Mutations in a minibinder designed against a DEAD/DEAH box helicase

The target was a DEAD/DEAH box helicase from Bacillota, possibly a single domain of it, with the sequence: MTNKFEKFNLDKNIIKGLNNLRYEEPSKVQAEVIPYLLNKNDVIVKSKTGSGKTASFAIPLCENIDIEDNSVQGLIIVPTRELALQIKEEIQNIGRIKKVRCSAIFGKQPLKEQIAELKQRVHIVVATPGRIIDHIGRGTIDLSYIKYFIIDEA

The starting minibinder had the sequence: MRAGGRLPVLPLDDDDPEDLREAEDELRAIRELLESPGPSPSEGLEGLDSDADEIRFVARFIARQRERRERRERRQ

The two are predicted to dock like this:
């Protein structure tokens, strides 16, 4: 029995994360998107909200994170707090063995807590537009090392 | 600038061809902002009237931060 995600030549720690999630075979969308995203920097992806396609971008994103670089390397913009939390959880599960760190940034959280979280080691940020723009205006987030900019919306 | 081909557009379930075309246009505009630093962020902050405007603002900010970083690194 083999994990069919192995055809993408993913890091063994990403494959272990997929096995823990019981992700054994890529969907049609995943099979088309994953190889494309694995080979690109400065990639912009647009996905409909609630389409169930988070793994299509989360897998190549987690694969391509340089874990030894403490900078934010992926930014995912989503329309709602609920979707931000769903995507964060998916990314954390896929990247758990590789030790990928992901933070969700949205309204209704105390701003000081988010500023403190952003000072820690964070590789990927999932954010609603209003709150990330607030951080930009305050100078509390460094996006100069972004390799992946993902727009997940309807 | 590397010859890269088109920005990926994630296939969407039951996509209307007009939705795909609109997505491609939006992604091309955002990519152009990422490759060419735009005006100062203070110039655009007050005019963020739509989700598309907010996303373009973020893309422009990324481009300017990356340009500042690259300029700083060249001096070393």

None of these binders was made or assayed, and all structures and effects on binding are computed predictions.

In the first step, V58A in the binder's second helix made the modelled interaction much weaker. V58 had rested against target I133, I136 and F149, whereas the alanine variant could not be placed on the target with confidence. Removing two methyl groups probably left this hydrophobic patch underfilled. The starting design remained the parent sequence, the best so far and the basis for the next comparison.

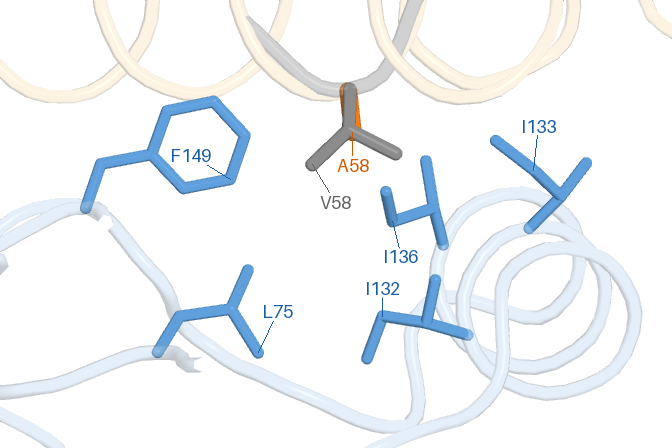
V58A near target I133, I136 and F149, with the old side chain in gray, the new one in orange and target residues in blue. Throughout, dashed lines are the polar contacts of just the one model drawn; the text follows the consensus of the predictions, so the two can differ.

The loop mutation L45F was disfavored by the calculation and was dropped. The leucine had only grazed target I133, and phenylalanine gave no reliable model of the complex. So marginal a contact does not readily explain the loss, although a rigid ring may have fitted the loop poorly.

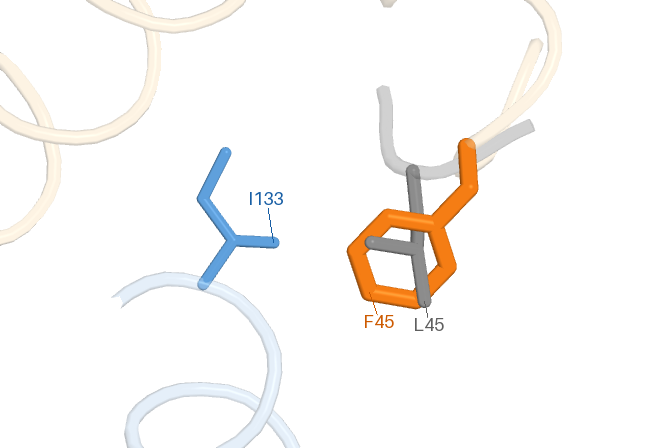
L45F beside target I133.

L48M, in the same loop, left predicted affinity essentially unchanged. Methionine lay against target I133 just as leucine had, consistent with a contact that accepts a flexible nonpolar side chain of similar size. The parent sequence kept L48.

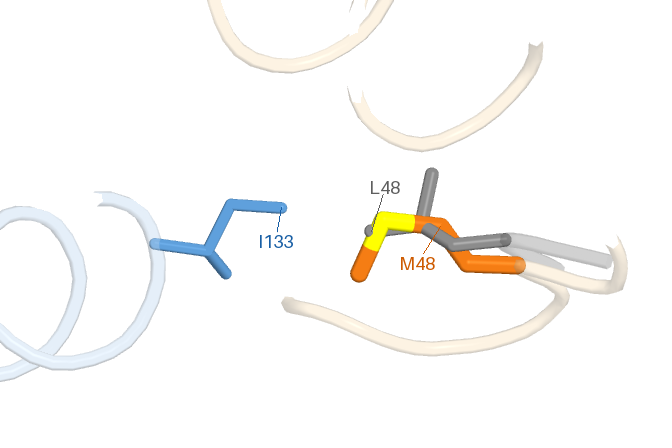
L48M beside target I133.

Step 4 combined G5P, L10R, L27M and R66H, and predicted affinity fell sharply. Loop residue G5 had made no stable contact, but L10 on the binder's strand had touched target V33, V45 and S47, and L27 in the first helix had met target I44 and K46. R66 in the second helix had formed a salt bridge with target D42 and touched S144. The variant had no dependable binding mode. A charge in a largely nonpolar site and the loss of the salt bridge were plausible causes, but the mutations could not be judged separately, and all were discarded.

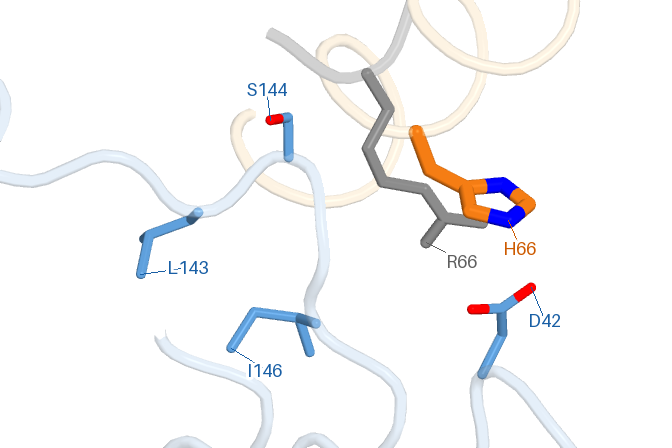
R66H near target D42, L143, S144 and I146.

With L48F, the modelled interaction became weaker, and the mutation was rejected. The leucine's contact with target I133 gave way to an uncertain placement of the binder. Since methionine had been tolerated in this loop position, the bulk or rigidity of the ring was the likely difficulty.

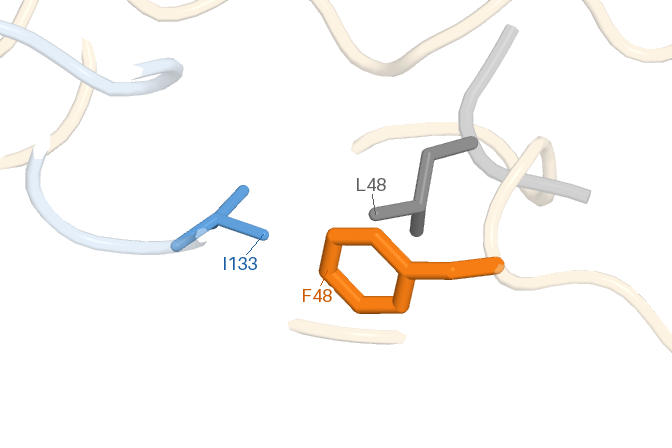
L48F beside target I133, with the variant superimposed on the earlier design's pose.

P8Y, on the binder's strand, was favored by the calculation. Proline had lain against target Y36. In a shifted pose, tyrosine touched target I151 and E153, hydrogen-bonded to E153, and made backbone hydrogen bonds with target V43 and V45. Proline lacks the amide hydrogen used in strand pairing, so replacing it may have let this segment pair with the target. Binder L10 also gained a backbone bond to target V45, though it lost its packing against V33 and V45, and the salt bridge from binder D13 to target K53 disappeared. The variant became the parent sequence.

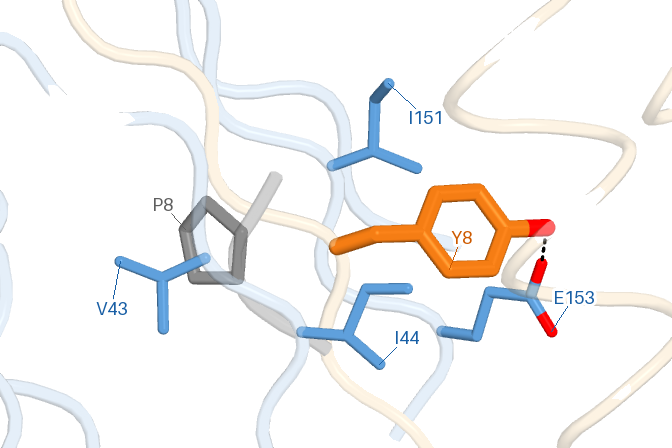
P8Y among target V43, I44, I151 and E153, with the old binder superimposed on the new pose.

R6P, just before the strand, made no appreciable difference to predicted affinity. Arginine had formed a salt bridge with target D42 and backbone bonds to D42 and V43. Proline instead touched target K40 and Y148 and bonded through its backbone to F149, while binder L7 took over the backbone bonds to D42 and V43. These exchanges apparently balanced out, and the parent sequence was retained.

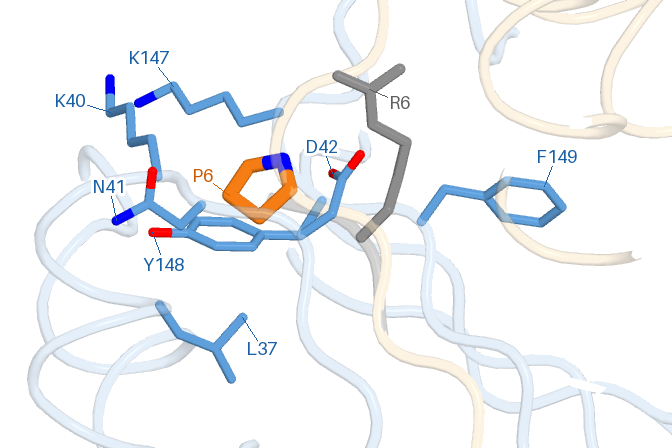
R6P near target K40, D42, Y148 and F149.

The strand mutation V9I was also neutral in the calculation and was not adopted. The side chain traded target K53 and D152 for the more hydrophobic V45 and F57, while the backbone bond to target I151 persisted. The seemingly better chemical match brought no evident benefit.

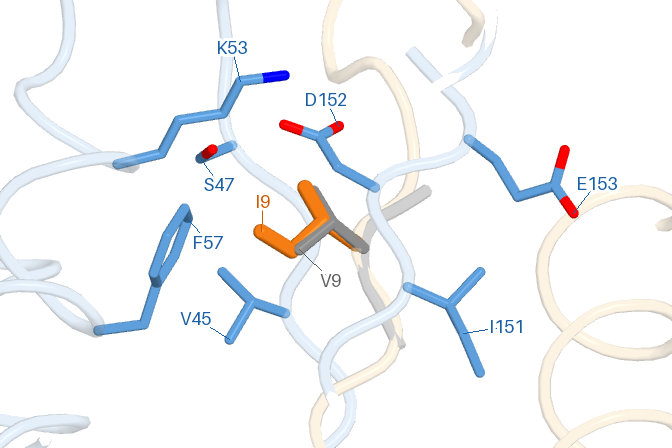
V9I near target V45, K53, F57, I151 and D152.

For L7V, the modelled interaction stayed about as strong as before. Leucine on the strand had contacted target L37, V43, V45, F57 and I150, with backbone bonds to F149 and I151, whereas valine showed only a backbone bond to target V43. The contacts do not explain why losing so much packing cost so little. L7 stayed in the parent sequence.

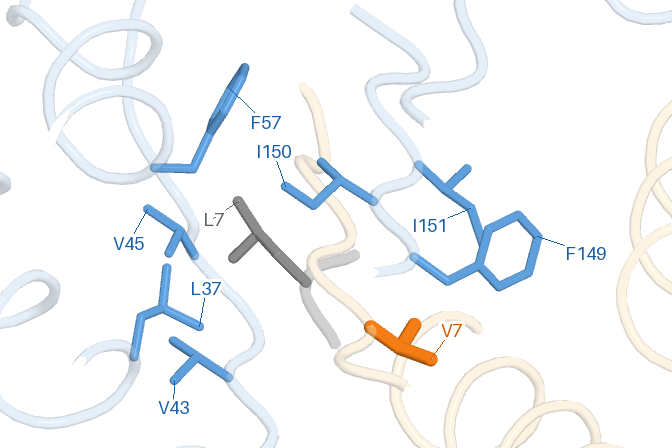
L7V among target L37, V43, V45, F57 and I150.

I55R, in the second helix, proved far inferior by the score and was discarded. Isoleucine had sat against target F149 and I151. Arginine touched target I77 and I151 and reached E153 to form a salt bridge, while binder L10 lost its backbone bond to target V45. The ion pair probably could not repay the cost of bringing a charged group into so hydrophobic a surface.

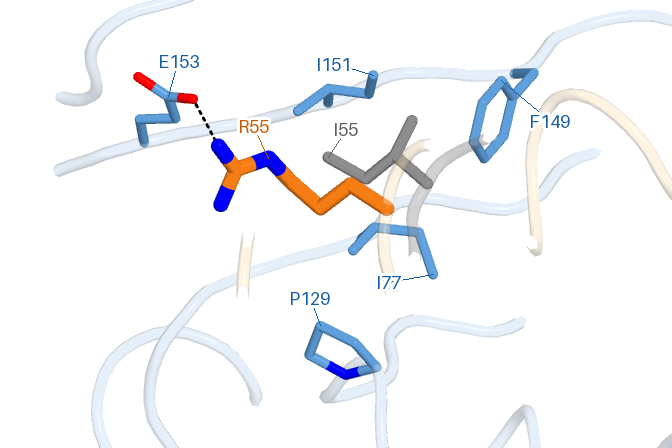
I55R near target I77, F149, I151 and E153.

Predicted affinity fell with R66Y, farther along that helix. In the current parent sequence, arginine touched only target S144. Tyrosine contacted target D42, V43, I146 and K147 and hydrogen-bonded to the backbone of V43, K147 and F149, but the binder took a different pose. These included residues that the binder's strand had used, so the new contacts may have displaced better ones. The mutation was not kept.

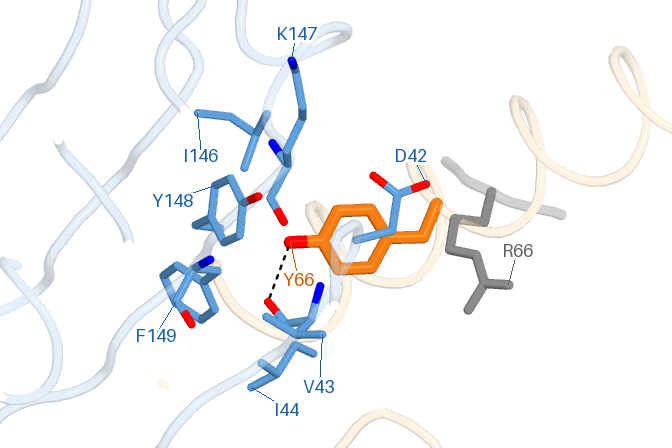
R66Y near target D42, V43, I146, K147 and F149, with the old binder superimposed on the new pose.

P11K, at the end of the strand, left the modelled interaction much as it was. Proline had touched target A154, and lysine only brushed target V45 and S47. Neither appeared to contribute much, and the parent sequence was unchanged.

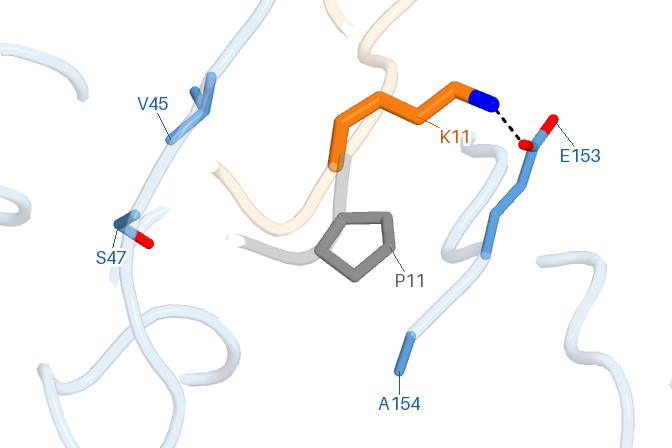
P11K near target V45, S47 and A154.

Step 13 paired R6P with P11I, and predicted affinity rose. P6 gave up the arginine's bonds to target D42 and V43 and settled against I146, K147, Y148 and F149. Where proline had met target A154, I11 lay against V45, K53, F57, I151 and D152 and made backbone bonds with I151 and E153. Binder L7 now paired with target K147, suggesting that the strand had slid along the target. Isoleucine offers both an amide hydrogen and a branched nonpolar side chain suited to strands, a combination that proline and lysine lack. R6P alone had been neutral, which pointed to P11I or to cooperation between the two, but P11I was not tried alone. Both were carried forward.

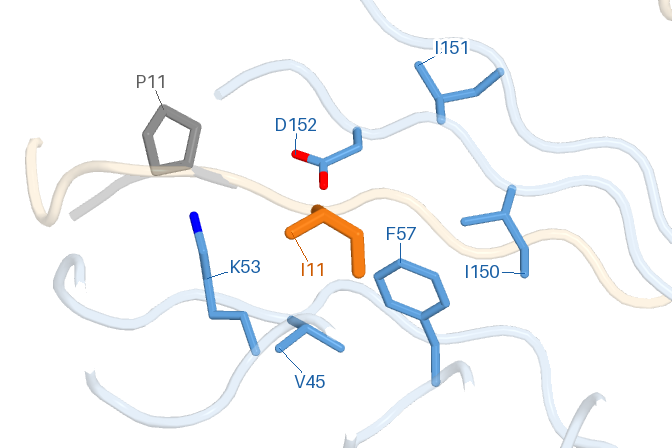
P11I among target V45, K53, F57, I151 and D152, with the old binder superimposed on the new pose.

Y8L made the modelled interaction stronger and entered the parent sequence. By this stage tyrosine lay against target F149 and I151, with backbone bonds to D42 and V43. Leucine preserved those bonds and touched target D42 and F149. Binder L10 and L20 gained contact with target I44, and binder L12 a backbone bond to target K53, although binder I55 lost touch with target F149. The smaller side chain may have let the strand seat more closely. The earlier benefit of P8Y had thus perhaps come more from removing proline than from adding a ring.

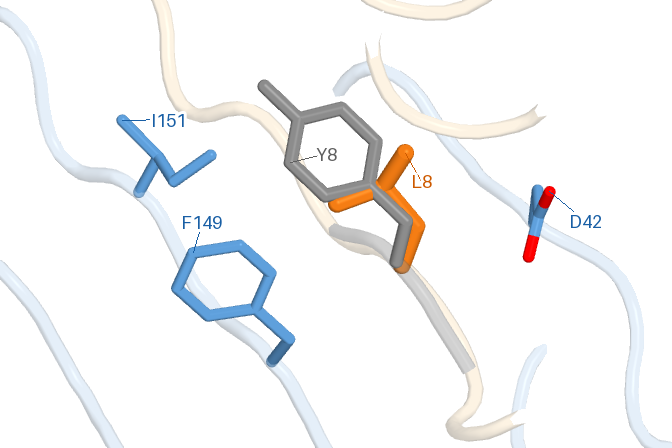
Y8L near target D42, F149 and I151.

The combination of V9W, L10I, E54M and V58I was superior by the score. On the strand, V9 had touched target L37, V43 and I150. Tryptophan reached across L37, F57, P60, L61, Y148 and I150, hydrogen-bonded to the backbone of target N41, and kept the pairing with F149 and I151. I10 retained the backbone bonds to target V43 and V45, exchanging side-chain contacts with I44 and I151 for E153. In the second helix, M54 met target P129 and I133 as glutamate had, but without a charge, and I58 touched target I132 in place of I136 while keeping I133 and F149. Fuller coverage of nonpolar surface was a plausible explanation, although no single mutation could be credited. All were carried into the parent sequence.

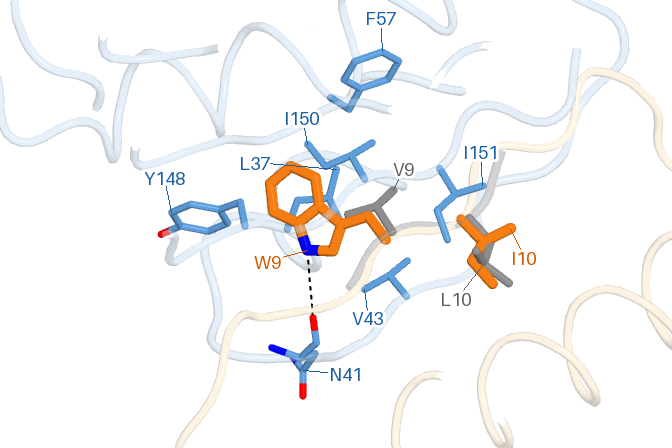
V9W and L10I near target L37, N41, V43, F57, Y148, I150 and I151.

D51F, early in the second helix, neither raised nor lowered predicted affinity noticeably. Aspartate had barely reached target P79 and P129, while phenylalanine lay against both and also I77, V78 and I151. Binder L12 lost its contact with target E153, but the contacts gave no clear reason why the added packing brought no gain. D51 was retained.

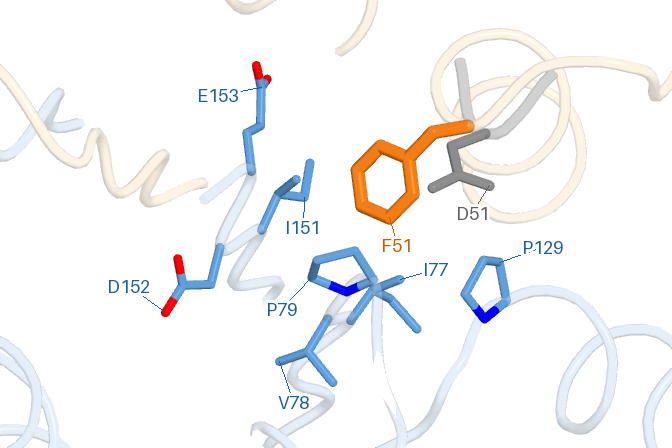
D51F near target I77, V78, P79, P129 and I151.

The calculation was indifferent to I55V, which was not adopted. Isoleucine had touched target I77 and I151, and valine touched F149 and I151, with binder I58 picking up I77. Set beside I55R, this suggested that nonpolar character mattered more at this helix position than exact size.

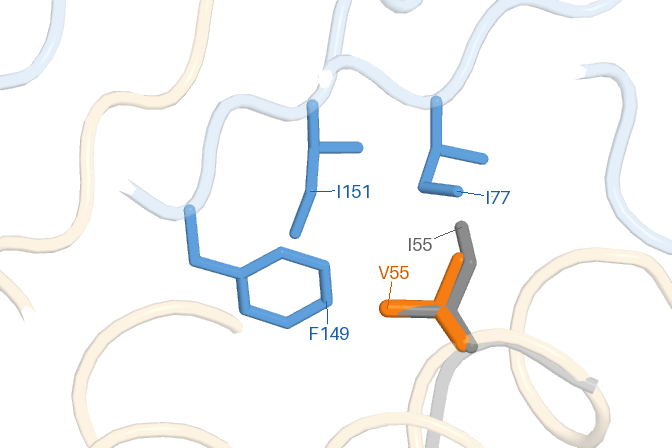
I55V near target I77, F149 and I151.

The best design was therefore that of step 15, which carried R6P, P8L, V9W, L10I, P11I, E54M and V58I. It had a confidently modelled interface and was far superior to the starting design by the score. Its sequence was: MRAGGPLLWIILDDDDPEDLREAEDELRAIRELLESPGPSPSEGLEGLDSDADMIRFIARFIARQRERRERRERRQ

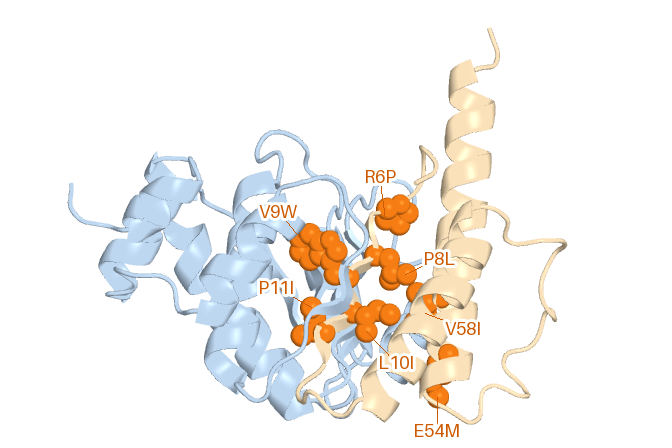
The final complex, with the target in pale blue, the binder in pale orange and side chains that differ from the start as orange spheres.

Overall, the predictions favored a binder strand, spanning positions 7 to 12, that paired through its backbone with target V43 and V45 on one side and K147, F149, I151 and E153 on the other. The favored side chains were nonpolar, with leucine at 8 and, as parts of combined mutations, isoleucine at 10 and 11 and tryptophan at 9, where it covered the target patch around L37, F57 and I150. Proline was accommodated at 6, ahead of the strand, but the better designs had lost it at 8 and 11.

The predictions also favored aliphatic side chains on the second helix: methionine at 54, isoleucine or valine at 55, and something larger than alanine at 58, facing target I77, P129, I132, I133, F149 and I151. Binder F57, F61 and I62 extended this face toward target I136 and L143, and Q65 and R69 hydrogen-bonded to the backbone at target S144, though none of these was varied. The changes to avoid, according to the calculation, were alanine at 58, arginine at 55, phenylalanine at loop positions 45 and 48, and tyrosine at 66. An added salt bridge or a longer set of contacts did not by itself raise predicted affinity.